The target is an acyl-CoA thioesterase from the Bacteroidota/Chlorobiota group.

Target sequence: MGVVYNGNYLSYFEIGRNELMRHLGLAYTEVEKSGLILPVIDAYVKYIKPAYYDDVLEINARLDETLSAKIQFIYTISCNNVIIAEGYTNHVFANAETMKPVRPPKMYVELLQKHLGKL

Starting minibinder: MESEEEKKEREESLKRLLELIEKLKAEGWDVTVYRDEKGNRYRAMVSDPDDPSAPIIIFLPKRQ

The two are predicted to dock like this:
Amino acid sequence: MGVVYNGNYLSYFEIGRNELMRHLGLAYTEVEKSGLILPVIDAYVKYIKPAYYDDVLEINARLDETLSAKIQFIYTISCNNVIIAEGYTNHVFANAETMKPVRPPKMYVELLQKHLGKL
Amino acid sequence: MESEEEKKEREESLKRLLELIEKLKAEGWDVTVYRDEKGNRYRAMVSDPDDPSAPIIIFLPKRQ
């Protein structure tokens, strides 16, 4: 039984991020319809405990609700209720043709304001 | 190409995934099973029906 390759953990983060965005109504298809993309600027992974390919993994992604041009997702990966990795990715919205950063679209800003109002 | 050993491991991991899903449903979680876009690998989306804002995704690592 082999140990999961460390580079794969970023793809596990992506799984959680994609489903979180879909859940929030910000699926990449909706972002792309607006002429935008959400590229990764940087990422951090803390490898706490190894995972094996026989494991069933749990990924949780949360959106940092700070109102900012930089979009941060925060991740926890668990196995058998034990955290085995954690980290974050930072993104900006960018124009899909030019790759130049843009301000977050109104639909994203409104989502954050709704969540901040709940605080 | 997936080897016979890899197929057996995937099938065993799927069984453990299904056991976890049944436990989570019994505990009152909202669980949706789906397949990833690239293949026949199952995942489960788990959320609190009273607070669905941060779902958990349960998945099987792909063997390299």

Every structure and outcome here is a prediction, with no binding measurements behind it.

The first trial mutates the starting binder with L17->A, P55->I and I56->T, and comes out ahead in the prediction. Binder P55 touches target H23, whereas I55 also reaches E19 and L20 and makes backbone hydrogen bonds to target N60 and A61. Proline has no backbone NH, so replacing it plausibly extends the strand pairing. Binder T56 adds a hydrogen bond to target N60, and A17, on the helix, rests against target V56. The pose shifts, losing bonds to target D54 and H23 but bringing binder D51 and S53 to target R62. This becomes the template, the best design so far and the basis for further mutations.

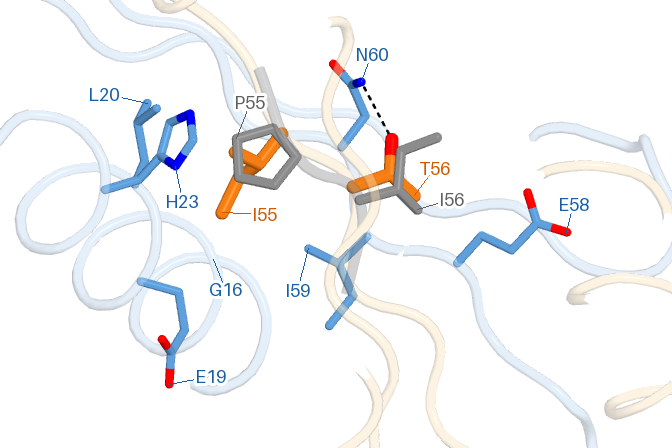
P55->I and I56->T near target E19, L20, H23 and N60, with old side chains gray, new ones orange and target residues blue. Dashes in these pictures mark polar contacts in a single prediction; only those that persist from model to model count as bonds in the text.

Next come S53->Y, T56->Y and I57->H, which are predicted to be very harmful. The variant cannot be placed reliably, so its contacts are unknown. In the template, binder S53 and T56 hydrogen-bond to target R62 and N60, and binder I57 pairs with target I59. Bulky rings may not fit this closely paired stretch.

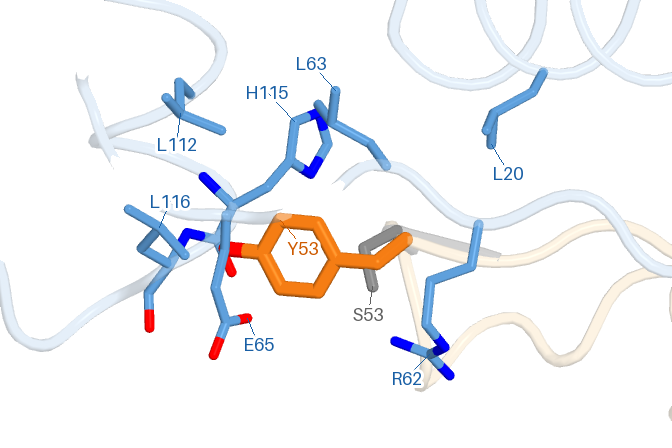
S53->Y beside target R62, L63 and E65.

With L20->F and Y34->F, predicted binding is about unchanged, and the template stays. Binder position 20 only grazes target E58 with either side chain. Removing the hydroxyl of binder Y34 removes its hydrogen bond to target E19, so that bond appears dispensable.

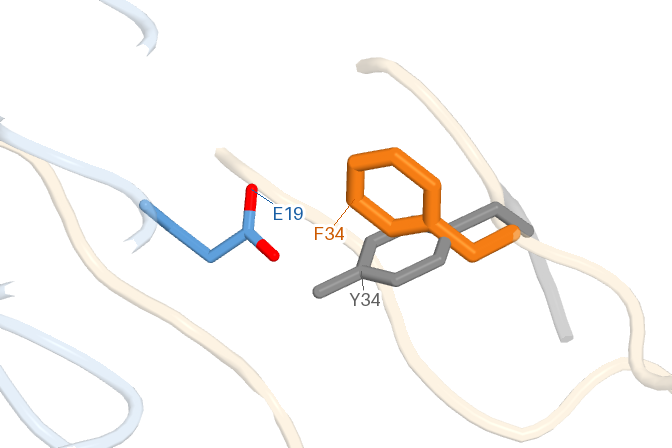
Y34->F next to target E19.

The pair S53->G and I55->M comes out behind in the prediction. Binder G53 keeps the backbone bond to target L63 but loses serine's contacts with R62 and E65. Binder M55 covers the same helix residues as isoleucine, yet its backbone bond to target N60 is gone. Either loss could be responsible.

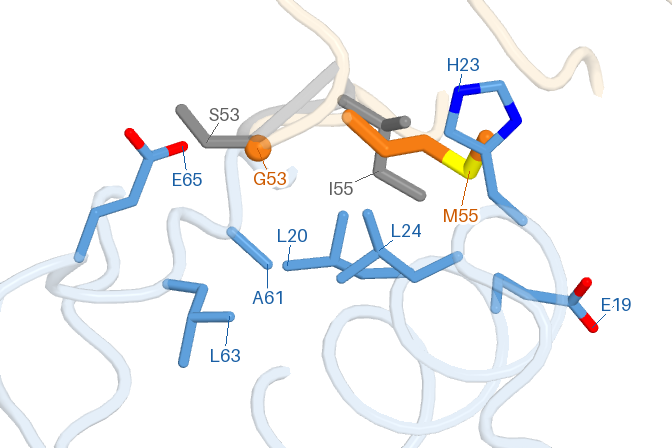
I55->M and S53->G with target E19, L20, H23 and L63.

Combining S53->D with T56->N is predicted to weaken binding greatly, and no dependable arrangement emerges. Aspartate might seem a partner for target R62, but binder S53 also touches target E65, which could repel it. Asparagine is less suited to a strand than threonine and may not preserve the bond to target N60.

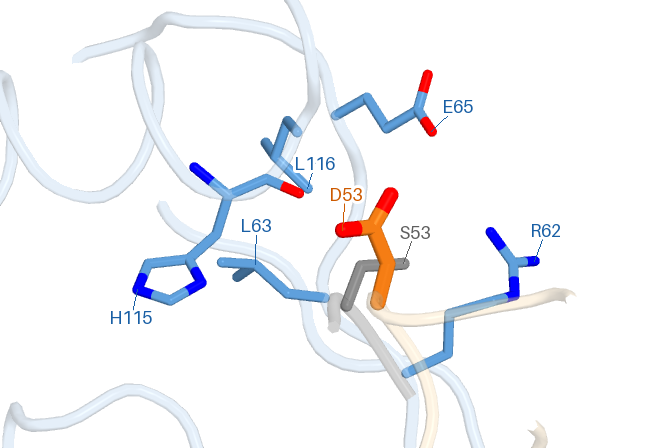
S53->D near target R62, E65 and H115.

I55->P and I57->L together fall far behind in the prediction, leaving the binding mode uncertain. Proline takes away the backbone NH at binder position 55, which pairs with target A61 in the template. That makes it the likelier culprit, though this trial does not separate the mutations.

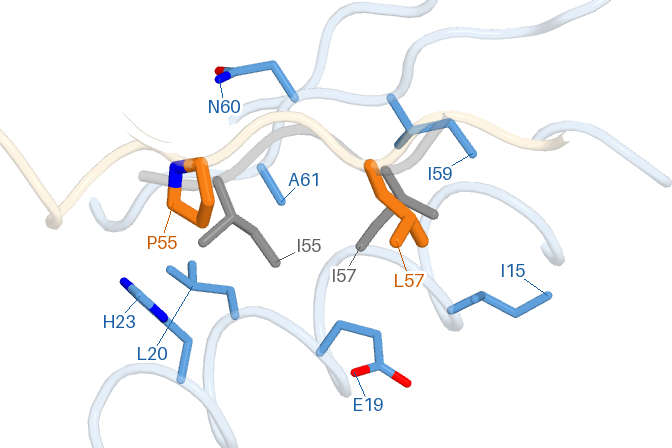
I55->P and I57->L facing target E19, H23, I59 and A61.

The next trial, S53->A with I58->E, is predicted to be very harmful. There is no trustworthy complex to inspect. Alanine lacks the hydroxyl that serine offers target R62. Binder I58 only skims target V56, L57 and E58, but a glutamate there could repel target E58 or unsettle the binder's own fold.

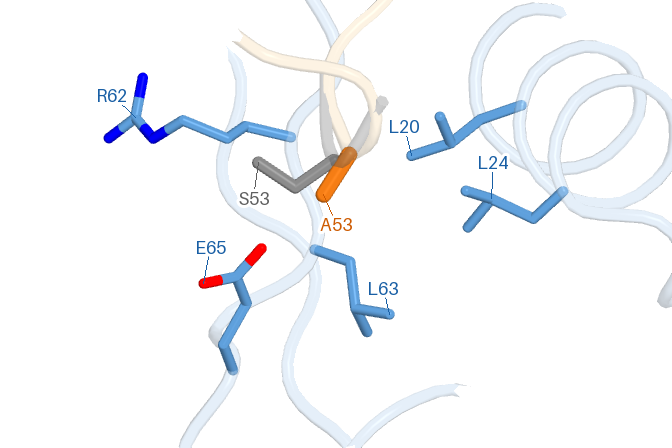
S53->A alongside target R62, L63 and E65.

For S53->R plus T56->E, the prediction is much weaker binding, again without a settled placement. Charge repulsion is a reasonable guess: the arginine replaces a hydrogen-bond partner of target R62, and the glutamate replaces a threonine lying against target E58.

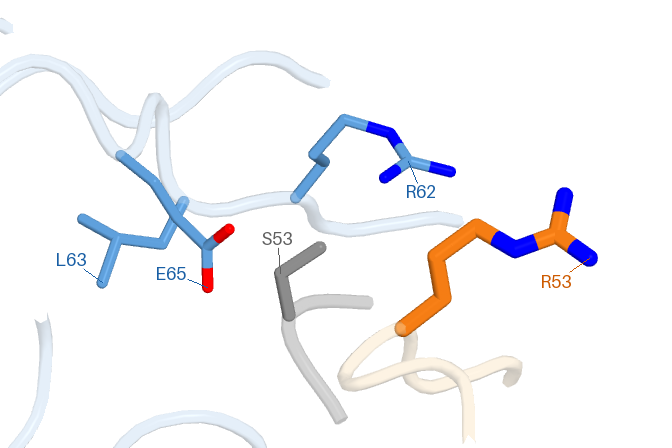
S53->R, laid onto the template's pose, near target R62, L63 and E65.

Pairing I57->L with F59->M is predicted to strengthen binding. Binder L57 keeps isoleucine's contact with target E19 and adds I15 and G16. Binder M59 gives up the ring's contacts with target Y12 and I15 but stays against target L57 and I59. Both keep their backbone pairing, so the gain may reflect a better fit of nonpolar side chains. This becomes the template, and it casts further suspicion on the proline that accompanied L57 earlier.

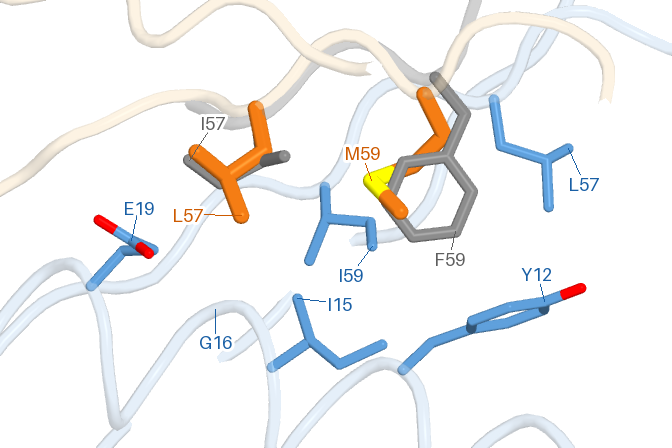
F59->M and I57->L among target Y12, I15, G16, E19, L57 and I59.

A17->N and I58->T come out far behind in the prediction, and the binder finds no clear position. In the template, binder A17 sits against target V56, which binder I58 also brushes. Making both more polar may spoil a small hydrophobic patch or the binder's own core.

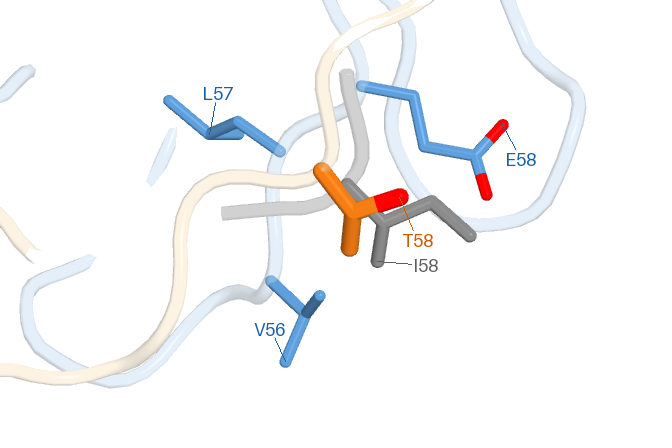
I58->T opposite target V56, L57 and E58.

Together, E6->S, R43->T and D51->P are predicted to weaken binding sharply. Binder position 6 has no lasting contact either way, but R43 and D51 lose their salt bridges to target E19 and R62, respectively. Binder S53 also lets go of R62. The new proline meets target L111, K114 and H115 instead, which apparently does not compensate.

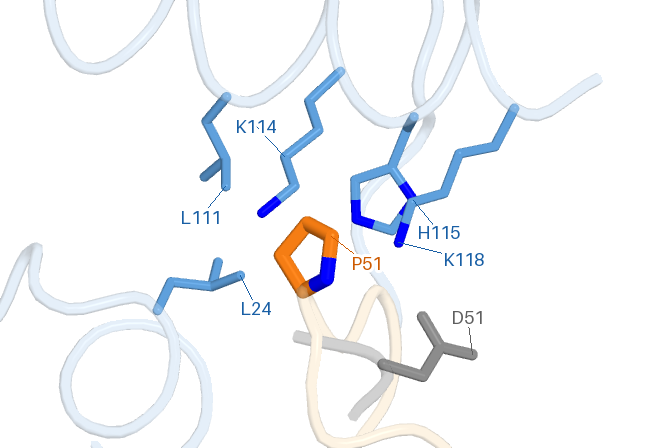
D51->P near target L111, K114 and H115, with the old binder laid onto the new pose.

The set A17->E, T56->S and M59->L is predicted to be very harmful. Without a reliable structure, the explanations are tentative. Glutamate puts a charge beside nonpolar target V56, serine favors a strand less than threonine does, and branched leucine may fit target L57 and I59 less well than flexible methionine.

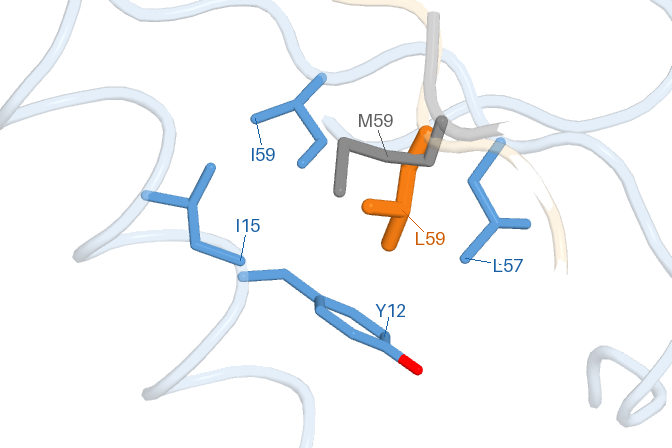
M59->L with target Y12, I15, L57 and I59.

Introducing E9->L and S13->D leaves the design behind in the prediction. Neither residue at binder position 9 engages the target consistently. Binder S13 hydrogen-bonds to the backbone of target D54, while D13 merely brushes target V56. Aspartate's charged side chain cannot donate a hydrogen bond and probably suits this acidic loop poorly.

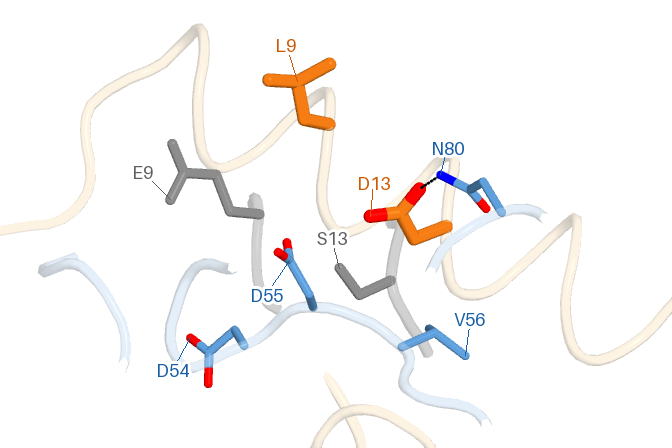
S13->D and E9->L near target D54, D55 and V56.

S13->D with L57->V is predicted to be harmful. The bond to target D54 is lost again. The shorter valine keeps its pairing with target I59 but no longer reaches target I15 or G16, and binder I55 loses its bond to target N60. Aspartate at 13 looks unfavorable, though valine's share is unknown.

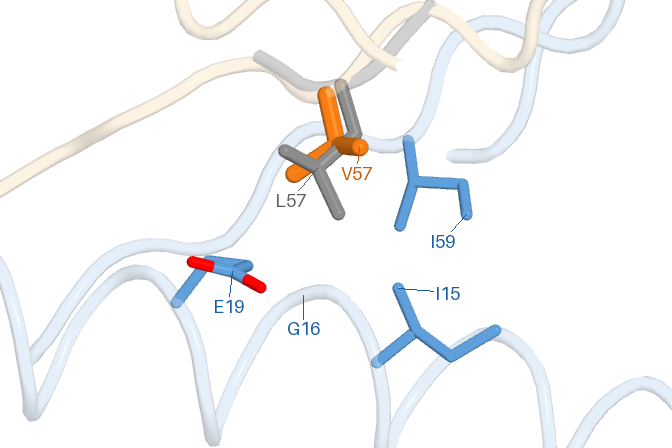
L57->V facing target I15, G16, E19 and I59.

With P52->S and M59->L, predicted binding weakens greatly, and no well-defined complex results. Binder P52 leans on target H115 in the template and may stiffen its own loop. Leucine at 59 has now featured in two large setbacks, but never alone.

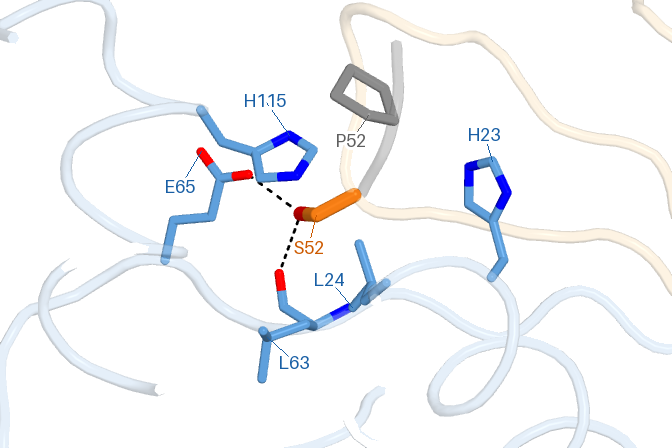
P52->S near target H23, L24 and H115.

Mutating R16->A and S53->R puts the design far behind in the prediction. Binder position 16 loses only a glancing contact with target N80. Binder R53 keeps the backbone bond to target L63 and reaches L116, but a positive charge now sits by target R62 where serine made a hydrogen bond. Repulsion would fit both trials containing this arginine.

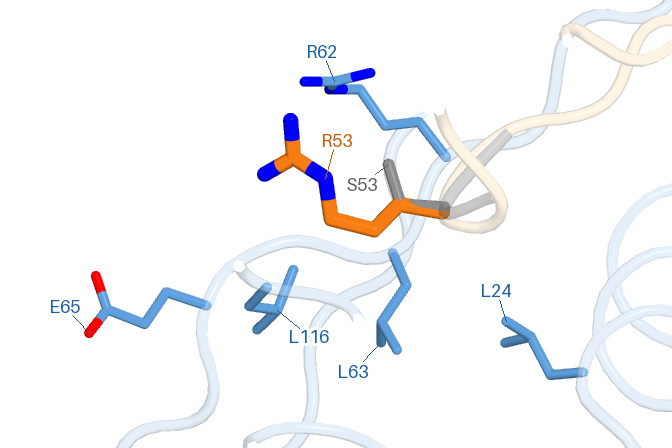
S53->R beside target R62, L63 and L116.

E9->K and D51->S are predicted to be very harmful as a pair. Binder position 9 still has no consistent partner, while target R62 loses both its salt bridge to binder D51 and its hydrogen bond to binder S53. The same losses accompanied D51->P, suggesting that the aspartate anchors this loop.

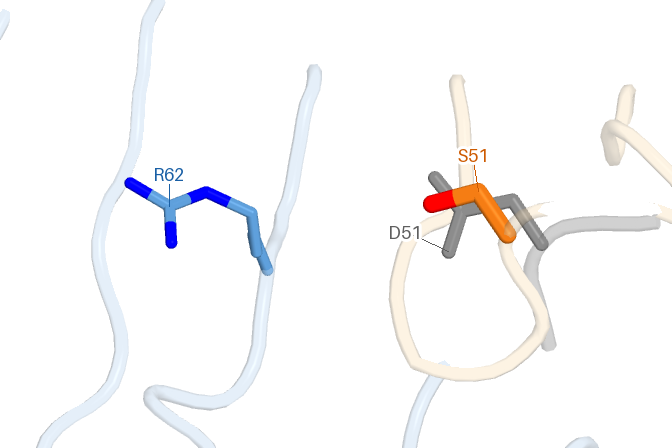
D51->S next to target R62.

The combination of S53->G and L60->P comes out far ahead in the prediction and becomes the template. Binder G53 retains only the backbone bond to target L63. P60 lightly touches target D55, where leucine had no regular contact. On the helix, binder E9 now meets target Y53 and D54, and binder E12 also meets D54. Binder Y34 and R43 lose their bonds to target E19, and binder L57 leaves target G16.

Since S53->G also appeared in a losing pair, it cannot simply be credited. Proline may restrain the loop after the strand and help seat the helix, but the contacts at the mutated sites do not explain so large a gain.

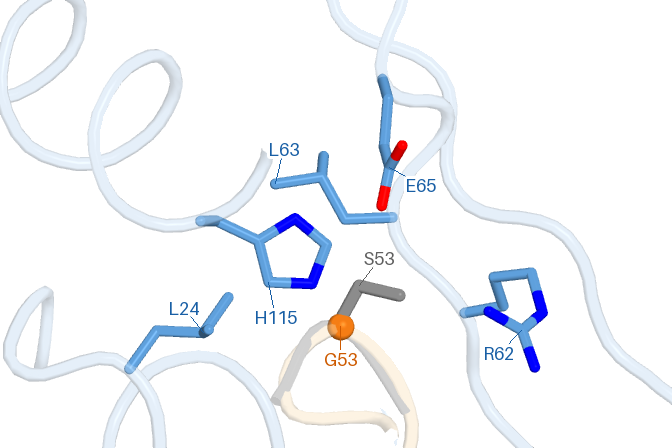
S53->G with target R62, L63 and E65.

Adding I55->L and P61->I is predicted to weaken binding. Binder I61 keeps proline's contacts, adds target Y52 and makes backbone bonds to target D54 and D55. However, binder L55 loses the bond to target N60, as methionine did. Binder E9 and E12 also lose their new contacts, with E9 left near the like charge of target D54. These losses seem to outweigh the local gains.

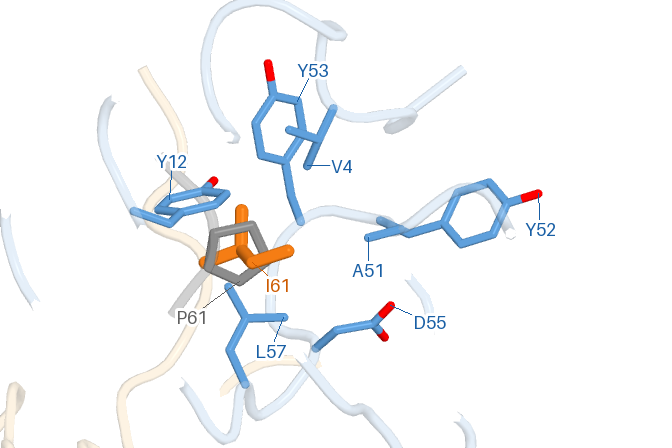
P61->I among target V4, Y52, Y53 and D55.

The best design overall is therefore the template carrying L17->A, S53->G, P55->I, I56->T, I57->L, F59->M and L60->P. It comes out far ahead of the start in the prediction, with a confidently modelled interface.

Final sequence: MESEEEKKEREESLKRALELIEKLKAEGWDVTVYRDEKGNRYRAMVSDPDDPGAITLIMPPKRQ

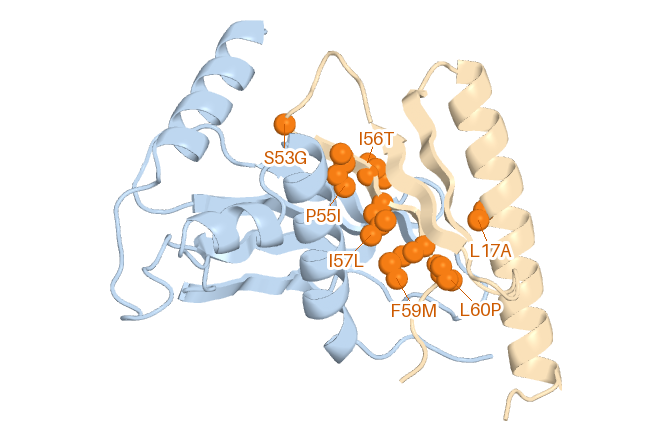
The whole final complex, with the target pale blue, the binder pale orange and side chains that differ from the start as orange spheres.

Against this target, the predictions favor extended backbone pairing, with binder positions 53, 55, 57 and 59 bonded to target L63, A61, I59 and L57, respectively. Nonpolar side chains along that strand cover the neighboring target helix: isoleucine at 55 against E19, L20 and H23, leucine at 57 against I15, and methionine at 59 against Y12 and I15 in the final model. Threonine at 56 supplies a hydrogen bond to target N60.

At one end, the favored binder has aspartate at 51 for target R62, proline at 52 against target H115, and glycine or serine at 53. At the other, it has prolines at 60 and 61, the latter against target V4 and Y53. Its helix offers the hydrogen-bond donors S13 and R16 to target D54 and D55, and a small nonpolar A17 to target V56.

The predictions disfavor losing binder D51, replacing I55, making positions 17 or 58 polar, and placing like charges near target R62, E58 or D54. Polar bonds to target E19 appear expendable. Because every trial changes several residues, each of these preferences is an inference, firmest where different trials agree.